Engineering a nanobody against a bacterial DUF433 protein

The target was a bacterial DUF433 domain-containing protein, of which the sequence used may represent a single domain. Its binding site combined a helical surface with neighbouring loops.

Target sequence: MENINLKTLIERITLNADVCHGKPTIRNMRYPVDMILDLLASGMSFDEIKEDYPSIEDADILACLAFASRLTQVKTIQRLVV

Starting nanobody sequence: DVQLVESGGGLVNPGGSLRLSCAASGRTSSHLYTGWFRQAPGKEREFVVAIKGDVIINDAVSLEGRFTISRDNAKNTVYLQINSLRPEDTAVYYCASFWLGPGEPKPEPDDVIYWGQGTLVTVSS

Here is the predicted structure of the unmutated complex.
Amino acid sequence: MENINLKTLIERITLNADVCHGKPTIRNMRYPVDMILDLLASGMSFDEIKEDYPSIEDADILACLAFASRLTQVKTIQRLVV
Amino acid sequence: DVQLVESGGGLVNPGGSLRLSCAASGRTSSHLYTGWFRQAPGKEREFVVAIKGDVIINDAVSLEGRFTISRDNAKNTVYLQINSLRPEDTAVYYCASFWLGPGEPKPEPDDVIYWGQGTLVTVSS
């Protein structure tokens, strides 16, 4: 069941200057990653998100989480504080 | 799976008023703004005003307080009252539903998730 490939998930996230002014979005749709993350943070379940946005799949929501996880792995200690 | 249907456009004299309606069908989200863009002949679509809950965002410089947005949750409808109409207000007015993140002051057309079909407002010169 949980044989989800993180590399394949990340490929769902697109950067296109003509879509949402270049923000990361799901499969070139007008659903930016920050929107999905904020919906989750507000307490919405995957099913509730998909009910509101039927073109979104479980893998898309997971892709947003995987993208965010990779962003938190940026090493910033060299640029901020020792 | 939200459809936005505008109504209320038409021909009006300068100084007149119109009320545009945008009826939403389907499941709407409390996390999206609903509001209005307009496109004058030969121009790009530009943001006018939008509402989410009790929060209203607008381009105050271009509107000069002549545009008032309101919402009727029971009818799932957003209204745009346009007063003191001028010939430069002539445009196709589009209902739009969009996400706007923290720190973003206004939307761009390529942020819009759902567009209506547009309703033409013509102000005679």

Residues are numbered sequentially along each chain, not by an antibody scheme. The target's helices contributed D34, M35, D38, L39, S42 and D52 to the site, and its loops contributed D18, V19, C20, H21, K23, R30, Y31, P32, M44 and Y53. The nanobody approached this surface with its CDR1 and CDR3 loops.

Each trial edited the best nanobody so far, called the parent, and was compared with it. All structures and outcomes here were predicted by computation, and none was measured in the laboratory.

1. W99Y and V112W, both in CDR3, were together predicted to diminish binding. In the parent, W99 lay against target M35 and D38, while V112 only grazed target R30. The variant could not be placed reliably on the target. A smaller ring at 99 may have covered the helix less well, or a bulky one at 112 may have crowded the interface.

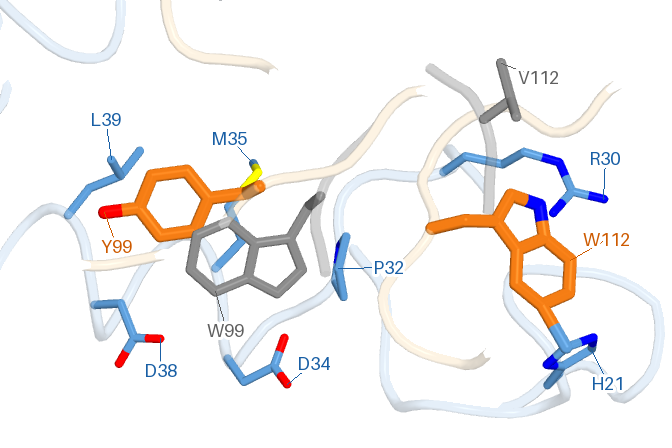
The W99Y and V112W edits, with old side chains in gray, new ones in orange, and target residues including R30, M35 and D38 in blue. The close-ups each come from a single predicted structure, whose polar contacts are dashed; the text follows the consensus of the predictions, so the two can differ.

2. S29K, in CDR1, was predicted to leave binding about the same, and it was not kept. The serine had hydrogen-bonded to target Y53. The lysine instead reached target S42 and M44, bonding to the S42 backbone, while binder L32 lost its contact with target Y53. The gains and losses may have roughly cancelled.

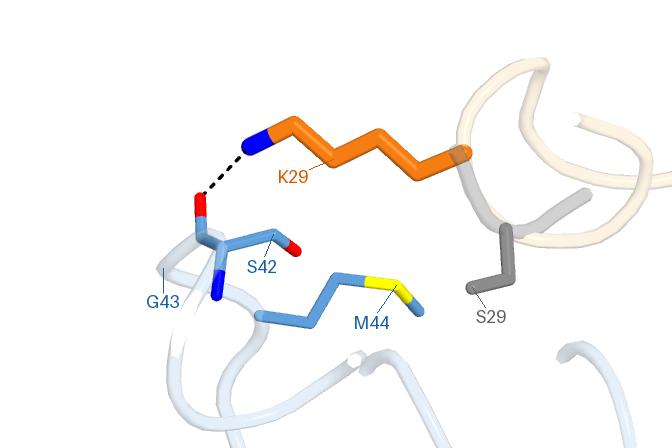
S29K beside target S42, G43 and M44, with the parent laid onto the new pose.

3. The CDR3 pair W99M and E108H was expected to hurt. Binder W99 had rested on target M35 and D38, and binder E108 on target H21. No dependable model of the new complex emerged. As in trial 1, the loss of tryptophan's broad ring was a plausible cause, but again a second edit came with it.

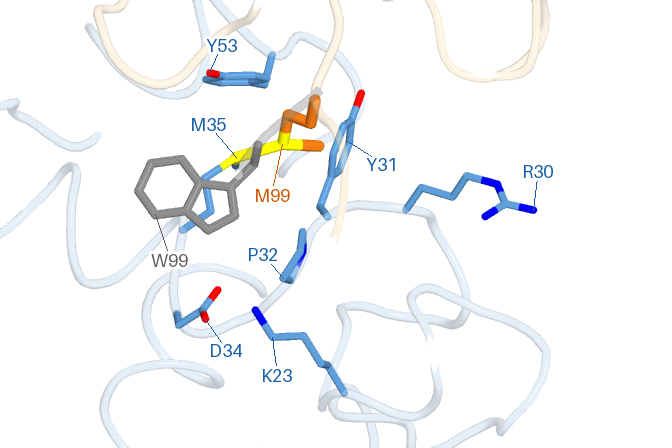
W99M among target residues including P32, D34 and M35.

4. Combining T28I and T34V in CDR1 was predicted to diminish binding. Neither threonine had made steady contact with the target, and the variant's placement was uncertain, so the contacts did not explain the result. Removing the hydroxyl groups may have affected the shape of the loop.

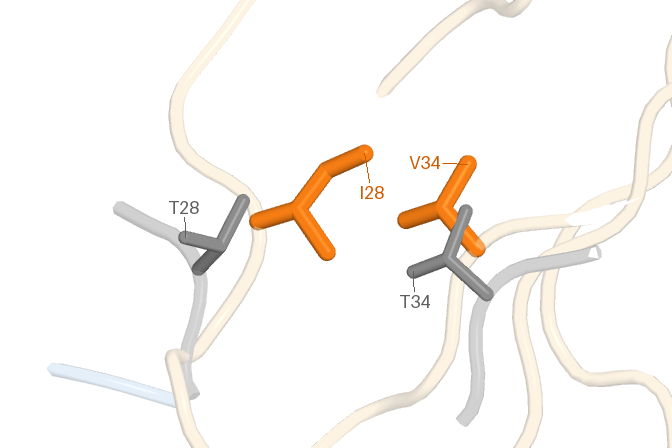
T28I and T34V, with no target residue near enough to be drawn.

5. R27L in CDR1, made with D111G in CDR3, was expected to hurt. Binder R27 had formed salt bridges with target E51 and D52, and binder D111 had hydrogen-bonded to target H21. The variant had no reliable bound structure, but neither leucine nor glycine can supply those side-chain interactions. Either loss could have mattered.

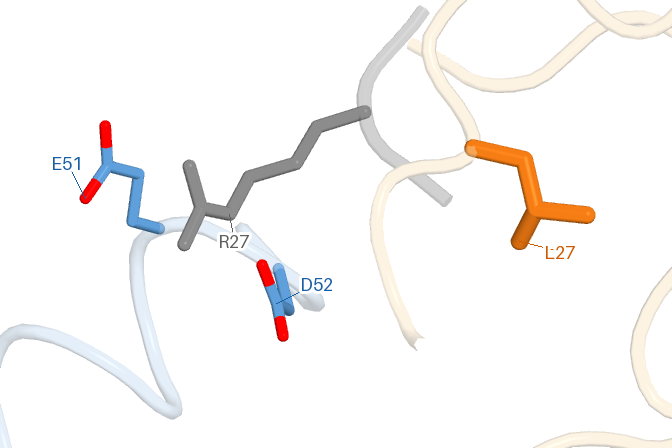
R27L near target E51 and D52, with the variant laid onto the parent's pose.

6. D111R alone was predicted to diminish binding. It replaced the aspartate that bonded to target H21 with a longer, positive side chain, in a region that also held target K23. Although the new contacts could not be established, the result suggested that this position suited a short, acidic residue.

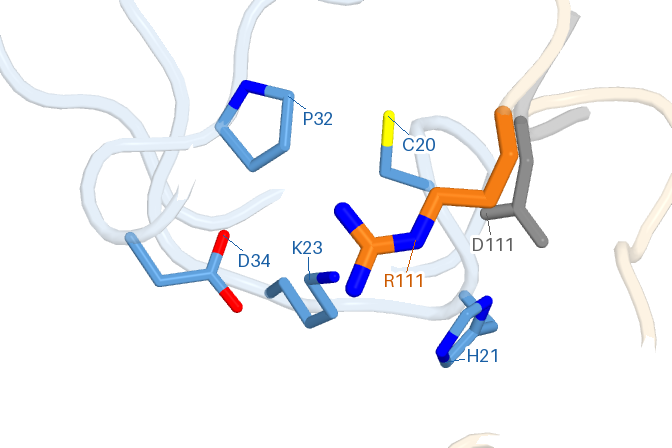
D111R near target H21, K23 and D34, with the variant laid onto the parent's pose.

7. E108Y alone was predicted to boost binding, and the variant became the parent. Both the glutamate and the tyrosine lay against target H21, so the gain came without a new partner. An aromatic ring probably offered the histidine a better surface than a flexible, charged side chain had.

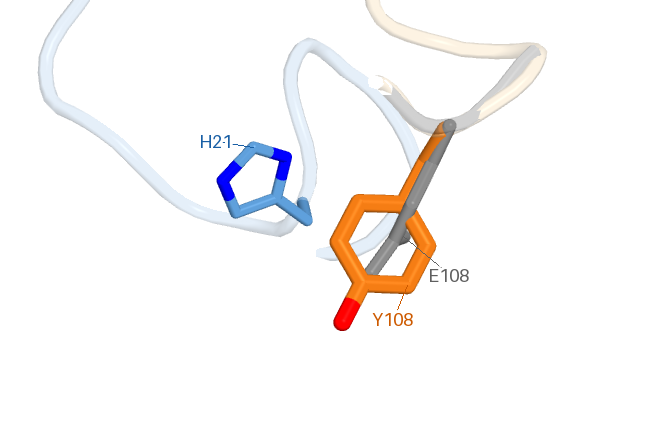
E108Y beside target H21.

8. Together, the CDR1 edits R27L and L32I were expected to hurt badly. In the parent, R27 formed salt bridges with target E51 and D52 and bonded to the E51 backbone, while binder L32 leaned on target Y53. How the variant would sit was unclear. R27L had now appeared in two unfavorable pairs, which pointed to a role for the positive charge without isolating it.

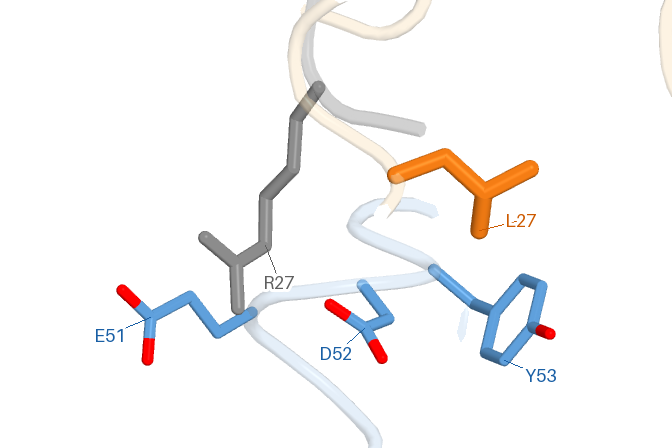
R27L with target E51, D52 and Y53.

9. L32D in CDR1 and I113M in CDR3 were predicted to boost binding greatly, and both were carried forward. The aspartate kept the leucine's contact with target Y53 and added a hydrogen bond to it. Where the isoleucine had touched target R30 and Y31, the methionine lay against Y31, M35 and Y53, a cluster that plausibly suited its flexible, nonpolar chain. Elsewhere, binder S29 gained a hydrogen bond to target D52 and binder Y114 gained one to target Y31, while binder R27 lost its close packing with target D52. Neither edit could be credited alone.

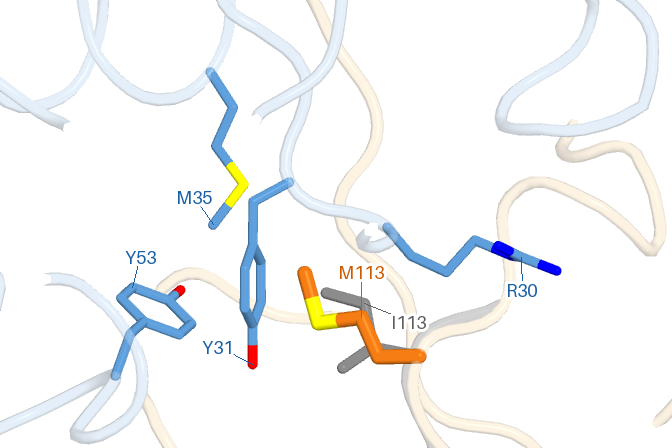
I113M among target R30, Y31, M35 and Y53.

10. Y108D with M113Q was predicted to diminish binding sharply. The parent's tyrosine had covered target H21, and its methionine had met target Y31, M35 and Y53. The variant gave no trustworthy arrangement on the target. Both replacements were more polar, and they probably served these ring and nonpolar surfaces poorly.

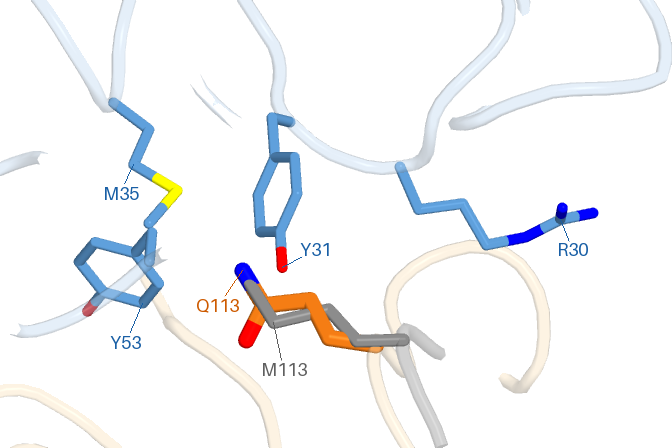
M113Q with target R30, Y31, M35 and Y53.

11. Y108E and M113I, which restored two starting residues, were expected to hurt greatly. The glutamate still touched target H21, but the isoleucine held only target Y31, giving up M35 and Y53. Binder Y114 also lost its hydrogen bond to target Y31. Because binder D32 remained, L32D appeared unable to sustain the earlier gains by itself.

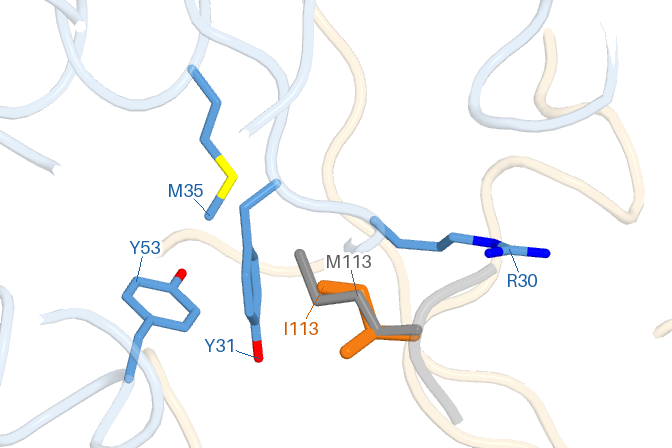
M113I beside target R30, Y31, M35 and Y53.

12. Pairing S29G with Y108V was predicted to diminish binding steeply. The serine had hydrogen-bonded to target D52 and Y53, which the glycine scarcely reached, and the valine only brushed target H21, where the tyrosine had rested. Binder M113 also lost contact with target M35. New hydrogen bonds from binder S30 to target D52 apparently could not make up for the two smaller residues.

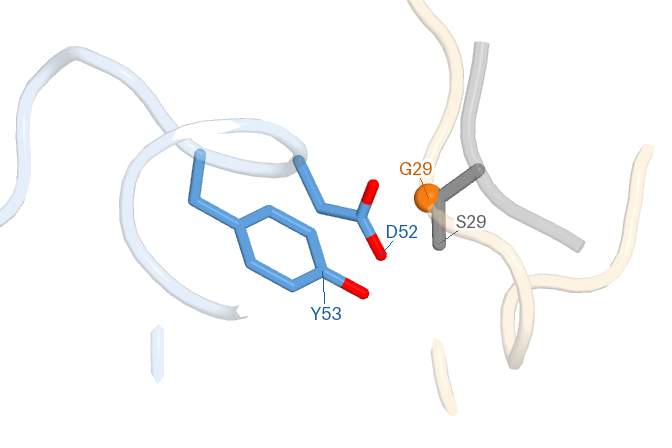
S29G next to target D52 and Y53.

13. D110R, in CDR3, was expected to hurt severely. The aspartate had nestled along target D18 to H21 and bonded to the H21 backbone, while its own backbone bonded to target C20 and R30. The arginine kept the C20 and R30 bonds, formed a salt bridge with target D18 and bonded to the backbone of target A17. Binder D1 also gained a bond to target S55. However, the fit against target V19 to H21 was lost, as were the hydrogen bonds to H21 from binder positions 110 and 104. The long side chain seemed to cost more at this loop than its salt bridge returned.

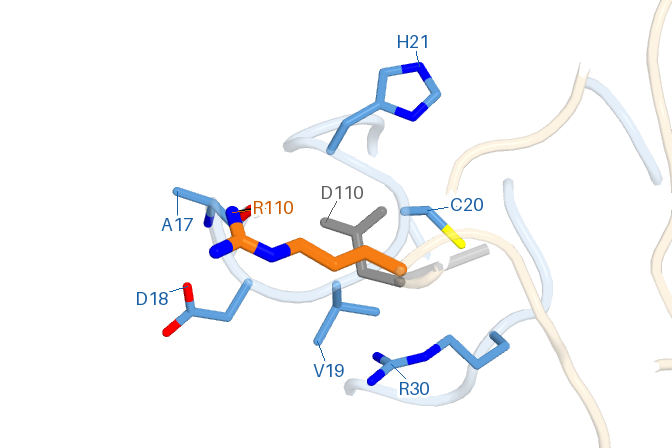
D110R along target A17 to H21, with target R30.

14. T28I with D110S was expected to help, and both edits entered the parent. Position 28 made no steady target contact before or after. The serine retained the hydrogen bonds to target C20, H21 and R30, although its packing narrowed to V19. A small, neutral residue may have preserved the fit while removing a negative charge near target D18, but the pairing left this unproven. Binder E104 also no longer sat close to the like-charged target D34, while hydrogen bonds from binder R27 to target E51 and from binder Y114 to target Y31 disappeared.

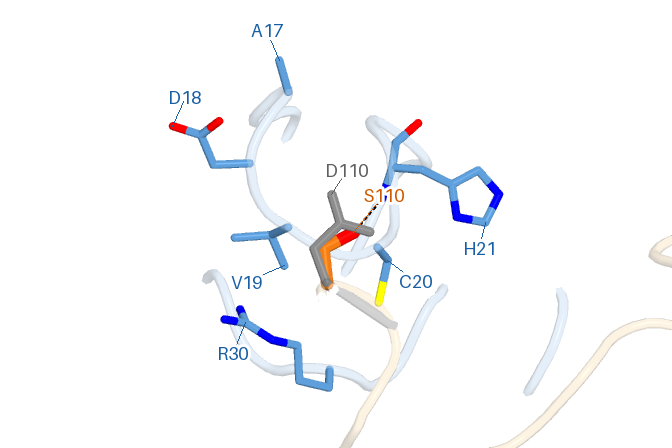
D110S along target A17 to H21, with target R30.

15. D111K and Y114S, both in CDR3, were predicted to diminish binding greatly. The lysine gave up the aspartate's bond to target H21 and brought a positive charge close to target K23. The serine lost the tyrosine's slight contact with target Y31. Binder E104 also lost its bond to target H21, and binder S110 its contact with target V19, while binder D1 and R27 gained contacts elsewhere. Charge repulsion would agree with trial 6, although Y114S may have contributed.

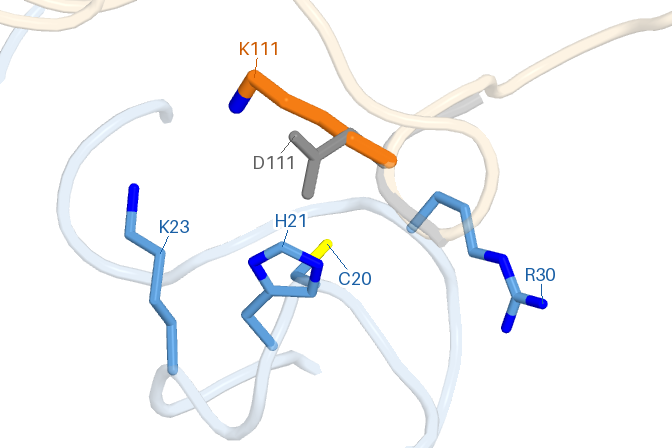
D111K near target C20, H21, K23 and R30.

16. D32T with Y114I was expected to hurt, and the parent was retained. The threonine still hydrogen-bonded to target Y53 but lacked the aspartate's close packing there. The isoleucine lost the tyrosine's glancing contact with target Y31. Either change could have accounted for the decline.

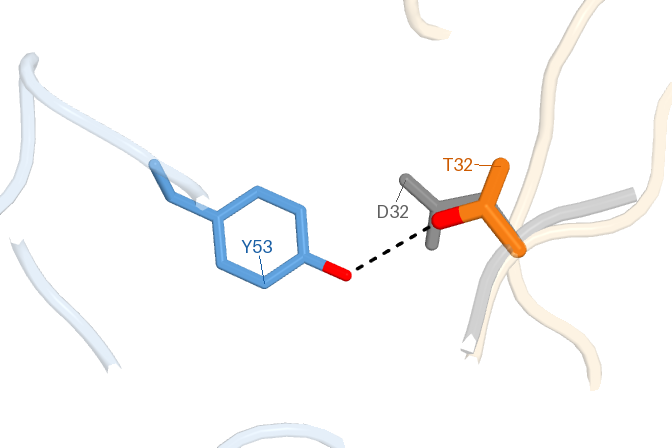
D32T beside target Y53.

The best design came from trial 14 and carried T28I, L32D, E108Y, D110S and I113M. It was predicted to bind far better than the starting nanobody, and its interface was modelled with confidence.

Final nanobody sequence: DVQLVESGGGLVNPGGSLRLSCAASGRISSHDYTGWFRQAPGKEREFVVAIKGDVIINDAVSLEGRFTISRDNAKNTVYLQINSLRPEDTAVYYCASFWLGPGEPKPYPSDVMYWGQGTLVTVSS

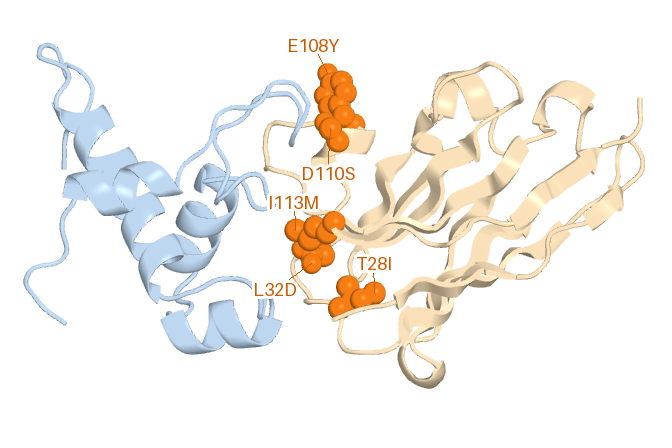
The final complex, with the target in pale blue, the nanobody in pale orange, and side chains that differ from the start as orange spheres.

In CDR3, the predictions favored an aromatic ring at 108 against target H21, a small hydrogen-bonding residue at 110 along target V19 to H21, and aspartate at 111. They also favored designs with methionine at 113 against target Y31, M35 and Y53, and tryptophan at 99 across target P32, D34, M35 and D38. Binder E104, which was never edited, engaged target H21 and K23.

In CDR1, the favored design placed arginine at 27 opposite target D52, serine at 29 against target D52 and Y53, and aspartate at 32 against target Y53, with the unedited binder H31 resting on target L39 and M44. Many preferences in both loops rested on paired edits. The predictions argued most directly against long, positive side chains at 110 and 111, and more tentatively against removing the charge at 27, shrinking 99 or 108, or placing a polar or branched residue at 113.